# Side-chain swaps in a minibinder against a Jeotgalibacillus deaminase-reductase domain protein

The starting design was a 63-residue minibinder of two helices joined by a loop, modelled against a bacterial bifunctional deaminase-reductase C-terminal domain-containing protein from Jeotgalibacillus. Every structure and binding effect here was computed, not measured.

Target sequence, possibly a single domain of the protein: MSKNILYIAMSLDGMIAKEDHSLDWLLKAEGEGDNGYNDFYSGISSIVMGNRTYQEVLKMTNEKPYQDRPVYVLSRTEQGDGYANFTSESVDTLLSSLQEKHGGPVWVVGGGEVIKACMDSDSIDEYYIAVISCVLGEGIPLFPKGTKCTELKLVDTEVYNQIVMLHYVKKQAE

Starting binder: GMEEITKEAKAEFRVWADEVQRRSKEAKENGEPSGSIEALLVLFAYYNIILARLMKEDAEANQ

Co-folded model of the target and the binder:
Amino acid sequence: MSKNILYIAMSLDGMIAKEDHSLDWLLKAEGEGDNGYNDFYSGISSIVMGNRTYQEVLKMTNEKPYQDRPVYVLSRTEQGDGYANFTSESVDTLLSSLQEKHGGPVWVVGGGEVIKACMDSDSIDEYYIAVISCVLGEGIPLFPKGTKCTELKLVDTEVYNQIVMLHYVKKQAE
Amino acid sequence: GMEEITKEAKAEFRVWADEVQRRSKEAKENGEPSGSIEALLVLFAYYNIILARLMKEDAEANQ
């Protein structure tokens, strides 16, 4: 069965950045190799993100990212760019259709509204959370106040020098 | 080796990271929404993508 997956880093105290968006804390991180990225990515069948996130991804590189996977962008306009598949569907409708179309894990990249929508509807099946060895003491939380309470089962951990990758799955209801 | 690859990856990542912070500061000063929060969510993946690319380039240079 296909799974919807998050892949995100945070500080030990649960922040994705400081309030001023400085990234020195992440730049100081001591990892190992590619921190397991190629192994993670090799298992992904398709990619979903919001349009604002997609626009940020395009600014990071001169080349289209994720070239060997179908990319889906949630956008009200549905205008394509010849590369990504733009849709005005809800994230839930899109994720359901992708399970049938591609038959494999879906990487839900972001942004925050997409992630919240997925968590509110219990649509995230797996969480890959990299914990960076620092406490920021303030910042932008990965899981803001009001995030739906979700029980998880820890199924694996990997250590990349000072970075700990936690692999959680959504705990099944009995 | 990996030490040099990591140094290069961090240097490349820093250019992008500085731009994200700059846009965040400008948006705050103008009272406008910024795309910088959306960029923060993809940071780890982007850094690892740079690492993976540089590792591949290094392996190919040794063929």

The binder's second helix made most of the contacts. Its L40, L41, F44 and A45 lay on a largely nonpolar target surface that included Y7, A9, I16, W107 and I115. Its N-terminal end faced target H21, R52 and E56, and its C-terminal part reached target G33 to Y37. The first helix ran alongside target H21 to A29 and also met target E56 and M60.

Each mutant was made from and compared with the best design up to that point, called the reference.

## The second helix, from position 38 to 44

The F44A swap changed a binder phenylalanine that rested on Y7, A9, A130 and M165 in the target's strands. Predicted affinity fell sharply, and the starting design remained the reference. The mutant could not be placed reliably on the target. A methyl group probably left empty a hydrophobic space that the ring had filled.

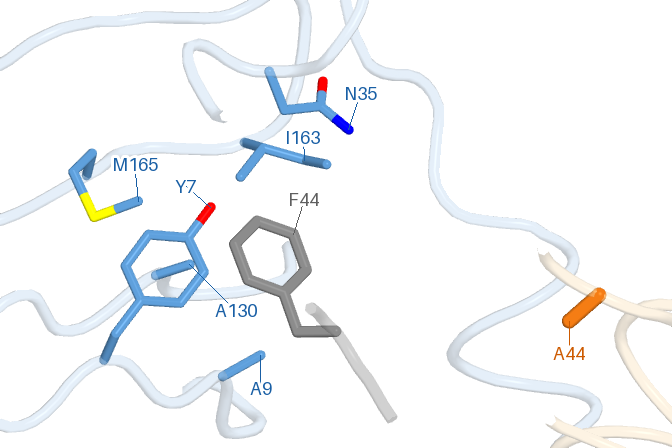
F44A overlaid on the reference pose near target Y7, A9, A130 and M165, with the old side chain gray, the new one orange and target residues blue. In every panel, a dashed line is a polar contact in that particular model; the text follows the consensus of the predictions, so the two can differ.

In the A39L mutant, leucine replaced a binder alanine that touched target E56. The swap was computed to be favorable and entered the reference. Leucine still met E56, while binder Q21 gained a hydrogen bond to target D20, and binder E38 reached target G111 and bonded to the backbone of G112. The larger side chain may have seated the helix better, with effects beyond its own position.

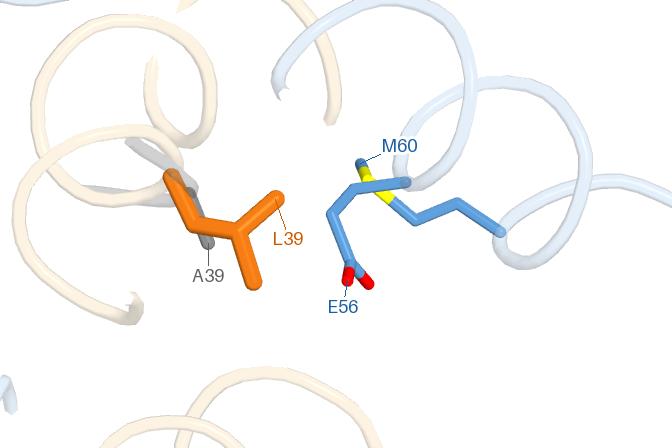
A39L beside target E56 and M60.

E38K reversed the charge of a binder glutamate that lay against target R52 and G111, hydrogen-bonded to the G112 backbone and sat near the similarly charged E113. The modelled interaction became much weaker, and the swap was dropped. No dependable bound arrangement emerged. Repulsion between lysine and target R52 was a plausible cause.

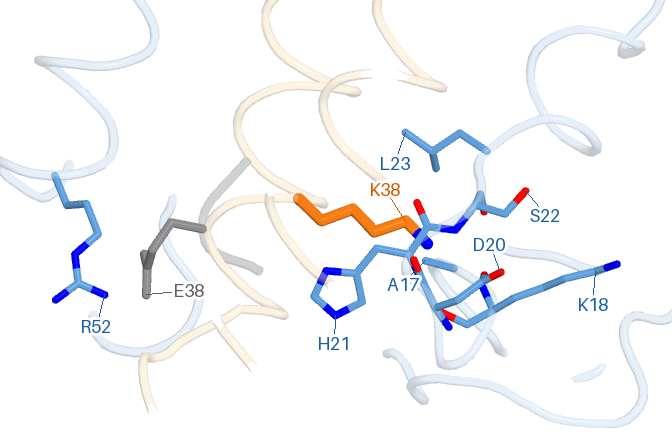
E38K overlaid on the reference pose, with target D20, H21 and R52 among the residues drawn.

Binder L41, which contacted target I8, I16, G111 and I115, became tyrosine in the L41Y mutant. Predicted affinity rose, making this the new reference. Tyrosine retained those partners and added target G112. Glycines leave the backbone accessible, and a flat ring probably covered this stretch more fully than leucine had.

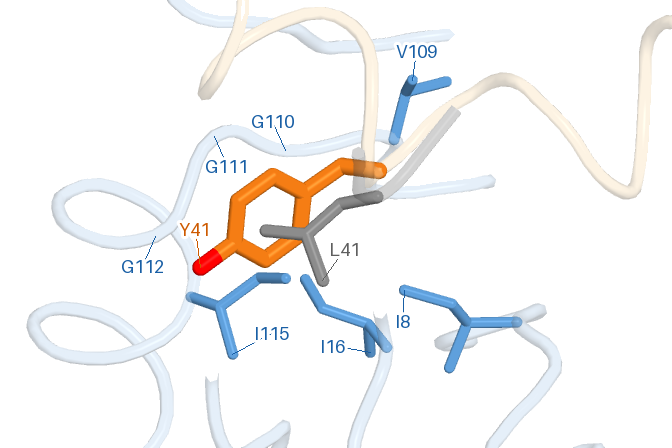
L41Y among target I8, I16, G111, G112 and I115.

## The target's rim, from I16 to A29

K10W put tryptophan in place of a first-helix lysine that leaned on target L27 and hydrogen-bonded to the backbone of L27 and A29. The swap was expected to reduce affinity and was not kept. Tryptophan preserved only the bond to L27. Farther away, binder E38 lost a salt bridge to target R52, and binder I37 gained contact with target I140. A rigid ring seemed less able than a flexible amine to reach both backbone sites.

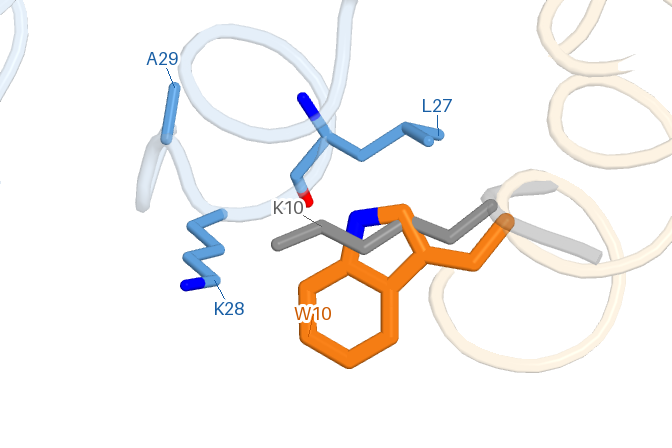
K10W next to target L27, K28 and A29.

The L40F swap enlarged a binder leucine lying against target I16, A17 and H21. Predicted affinity stayed about level, so the reference stood. Phenylalanine added target L23 and I140, and binder F44 reached target I163, but binder Q21 lost its bond to target D20. The site apparently had room for a ring without rewarding it.

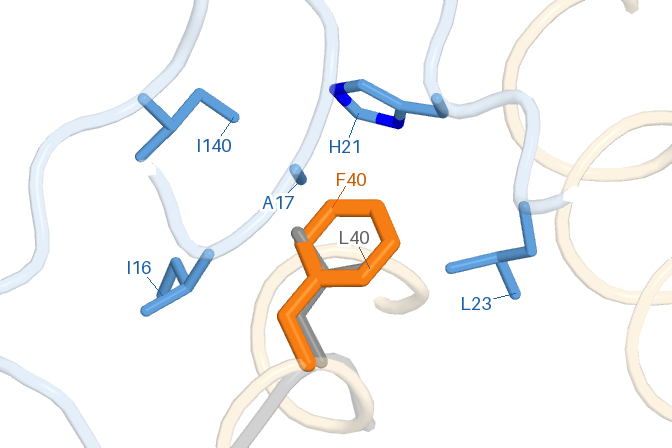
L40F with target I16, A17, H21, L23 and I140.

In the binder's loop, S34D placed an acid where serine had only grazed target H21. This was expected to enhance affinity, and the swap was carried forward. Aspartate made equally marginal contact with H21, so the contacts did not explain the gain. An effect on loop shape or longer-range electrostatics was possible.

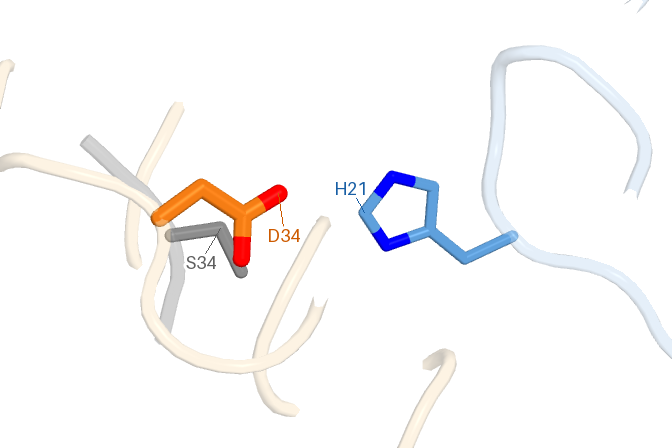
S34D near target H21.

K28R exchanged one basic residue for another at a first-helix position with no consistent target partner. The modelled interaction was essentially unchanged, and lysine stayed. Arginine brushed target E19 and D20, probably too loosely to profit from their negative charges.

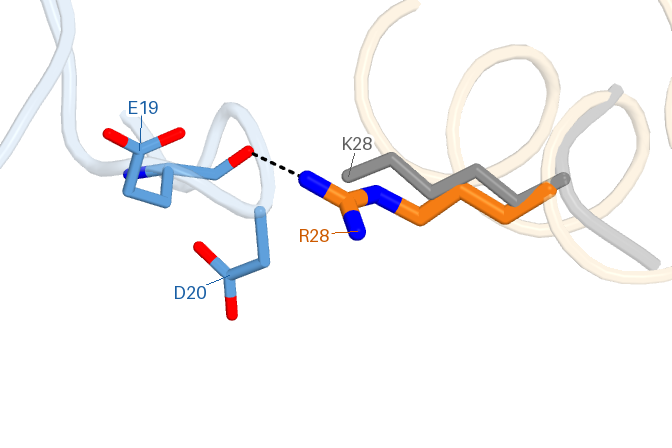
K28R with target E19 and D20.

## Polar contacts and neighboring nonpolar surfaces

One mutant combined Q21N, E38H and L51Y. In the reference, binder Q21 hydrogen-bonded to target D20 and touched S22, while binder L51 rested on target D34. Binder E38 now lay against target R52, T53 and E56, with a salt bridge to R52 and a hydrogen bond to T53. The combination was computed to be strongly unfavorable and was set aside. Its placement on the target was too uncertain to read contacts from. Histidine may have suited the R52 site poorly, but no single swap could be blamed.

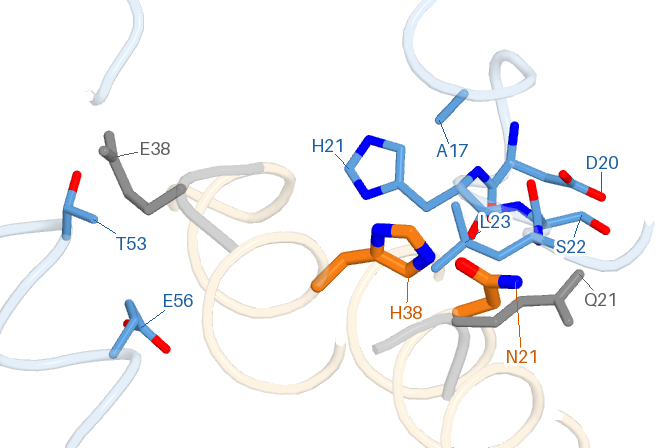
E38H and Q21N overlaid on the reference pose, with target D20, H21, S22, T53 and E56.

S36N lengthened a binder serine that hydrogen-bonded to target H21 from the start of the second helix. Predicted affinity fell, and serine was retained. Asparagine lost that bond and only skimmed target H21 and E56. Binder I49 gained target Y66, but binder Q21, E38 and F44 lost contact with target D20, E56 and M165, respectively. The short hydroxyl probably fitted a spacing that the amide could not.

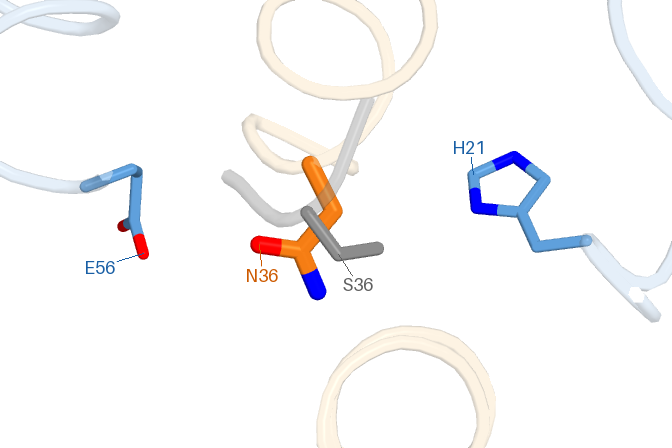
S36N near target H21 and E56.

A52S added a hydroxyl to a binder alanine touching target D34. The swap was computed to be roughly neutral and was not adopted. Serine touched the same residue without forming a hydrogen bond, and binder F44 lost contact with target M165. Either small side chain appeared adequate here.

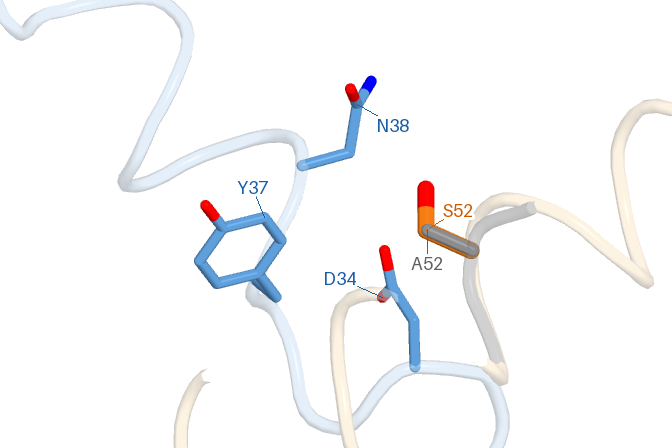
A52S beside target D34, Y37 and N38.

The A45L mutant enlarged a binder alanine that sat against target Y7 and W107. The modelled interaction got weaker, leaving the reference as it was. Leucine kept W107 but traded Y7 for target Y37. Binder F44 picked up target N35 and I163, while binder Q21, E38 and V42 lost target D20, E56 and V109, respectively. These scattered changes suggested that the added bulk had nudged the helix out of place.

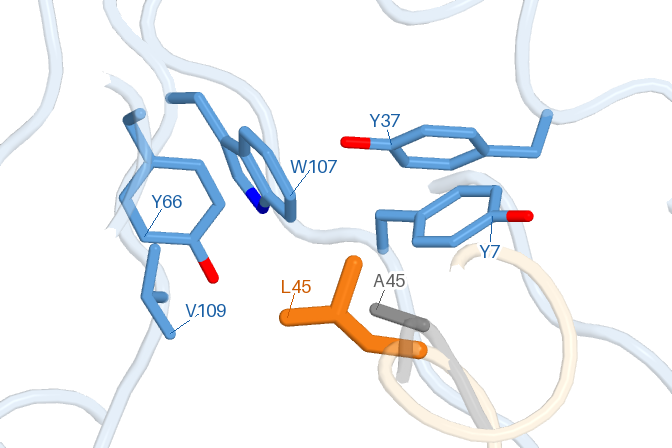
A45L among target Y7, Y37, Y66, W107 and V109.

F44W, Y47L and I49Q were made together. Binder F44 occupied its site on target Y7, A9, A130 and M165, binder Y47 scarcely reached target N35, and binder I49 lay on target Y37. Predicted affinity hardly moved, and none of the swaps was kept. Tryptophan held the old partners and added target I8, L26, N35 and I163. Glutamine hydrogen-bonded to target Y37 and Y66, whereas the new leucine had no lasting contact. A larger aromatic seemed tolerable at position 44, although gains and losses among the swaps could have cancelled.

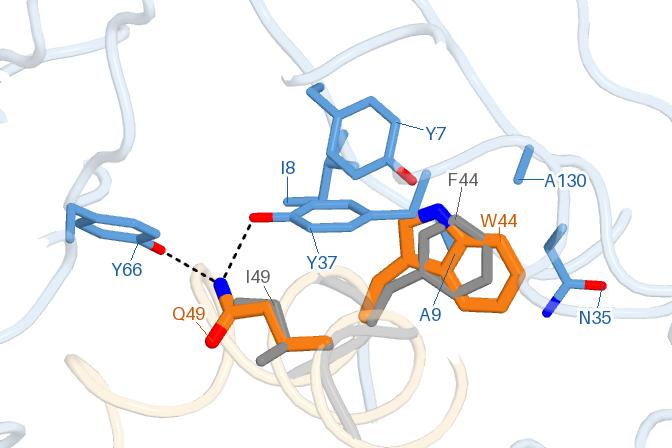
F44W and I49Q with target Y7, A9, N35, Y37, Y66 and A130.

K10R altered the binder lysine that rested on target L27 and bonded to the backbone of L27 and A29. It was expected neither to help nor to hurt, so lysine remained. Arginine made both hydrogen bonds, though it no longer rested on L27. Together with K10W, this suggested that a flexible, positively charged donor reaching both backbone sites mattered more than the nonpolar contact.

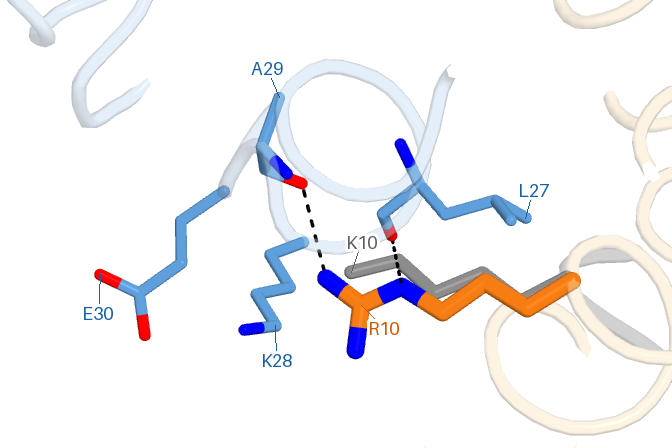
K10R alongside target L27, K28, A29 and E30.

## Around the target helix bearing R52 and M60

Another mutant carried L39N, N48M and I49M. Binder L39 by now contacted target E56, V57 and M60. Binder N48 hydrogen-bonded to target Y7 and N35 and, like binder I49, touched target Y37. The set was expected to hurt binding and was discarded.

Asparagine at 39 kept only target E56, methionine at 48 stayed near its partners without hydrogen bonds, and methionine at 49 moved to target Y66. Among other shifts, binder E38 exchanged its bond to target T53 for bonds to the G112 and E113 backbone, and binder Q21 lost target D20. Lost nonpolar cover at 39 and lost hydrogen bonds at 48 were both plausible costs, but this mutant did not separate them.

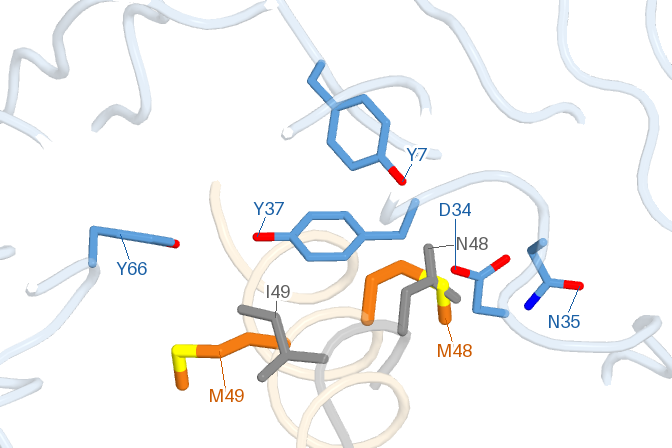
N48M and I49M with target Y7, D34, N35, Y37 and Y66.

E38N shortened and neutralized the binder glutamate that formed a salt bridge with target R52, bonded to T53 and touched E56. Predicted affinity was about the same, and the reference was retained. Asparagine stayed against R52 and T53 with neither polar bond. Binder W16, L43 and F44 gained contacts elsewhere, while binder Y41 and A52 gave some up. The salt bridge therefore appeared dispensable, and the E38K result more likely reflected lysine's charge or length than removal of the acid.

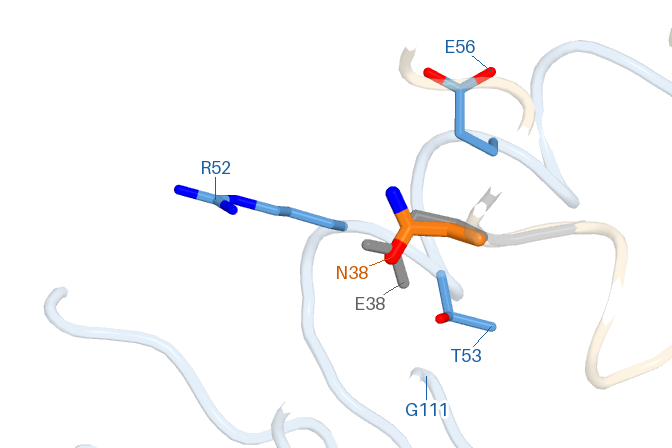
E38N near target R52, T53, E56 and G111.

W16F, E38D and L43A each made a binder side chain smaller. W16 had rested on target M60, E38 on target R52, T53 and E56, and L43 on target L23. The modelled interaction got stronger, and the mutant became the reference.

Phenylalanine touched both target L23 and M60, and alanine still reached L23. Aspartate kept the salt bridge to target R52 and the hydrogen bond to T53, adding a bond to the T53 backbone. Binder R23, L40 and F44 gained target K59, L23 and L26, respectively, while binder V42 lost target V109. Smaller side chains may have let the helices settle closer, but the benefit could be assigned only to the set.

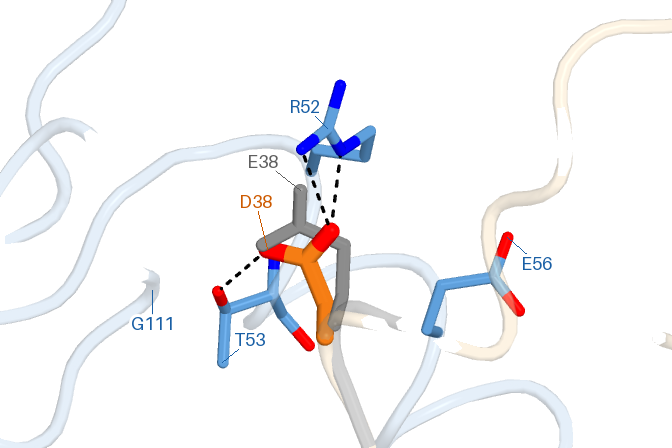
E38D near target R52, T53, E56 and G111.

## The interface as a whole

The best design carried W16F, S34D, E38D, A39L, L41Y and L43A. Its predicted affinity was far above that of the starting design, and its interface was modelled with confidence.

Final binder: GMEEITKEAKAEFRVFADEVQRRSKEAKENGEPDGSIDLLYVAFAYYNIILARLMKEDAEANQ

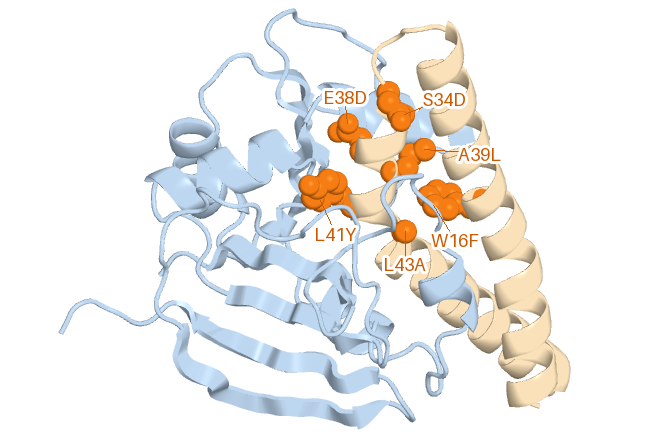
The whole final complex, with the target pale blue, the binder pale orange and side chains that differ from the start as orange spheres.

The predictions favored a hydrophobic face on the binder's second helix. It had an aromatic residue at 44 over target Y7, A9, A130 and M165, tyrosine at 41 against target G111 and G112, and leucine at 39 toward target E56, V57 and M60. Binder position 40 accepted leucine or phenylalanine, whereas 45 did better with alanine than with leucine.

Around that face, the models preferred lysine or arginine at binder position 10 for the target's L27 and A29 backbone, serine at 36 for target H21, and an acid or a small neutral amide at 38 beside target R52. Aspartate at binder position 34 was favored for reasons that remained unclear. Support for binder F16, D38 and A43, and for keeping the hydrogen-bonding N48, came only from combined swaps.

The predictions argued against removing the ring at binder position 44, placing lysine at 38, putting tryptophan at 10, or enlarging the small residues at 36 and 45. They also gave no reason to pursue extra contacts for their own sake, since larger rings at 40 and 44 touched more of the target in mutants whose predicted affinity did not rise.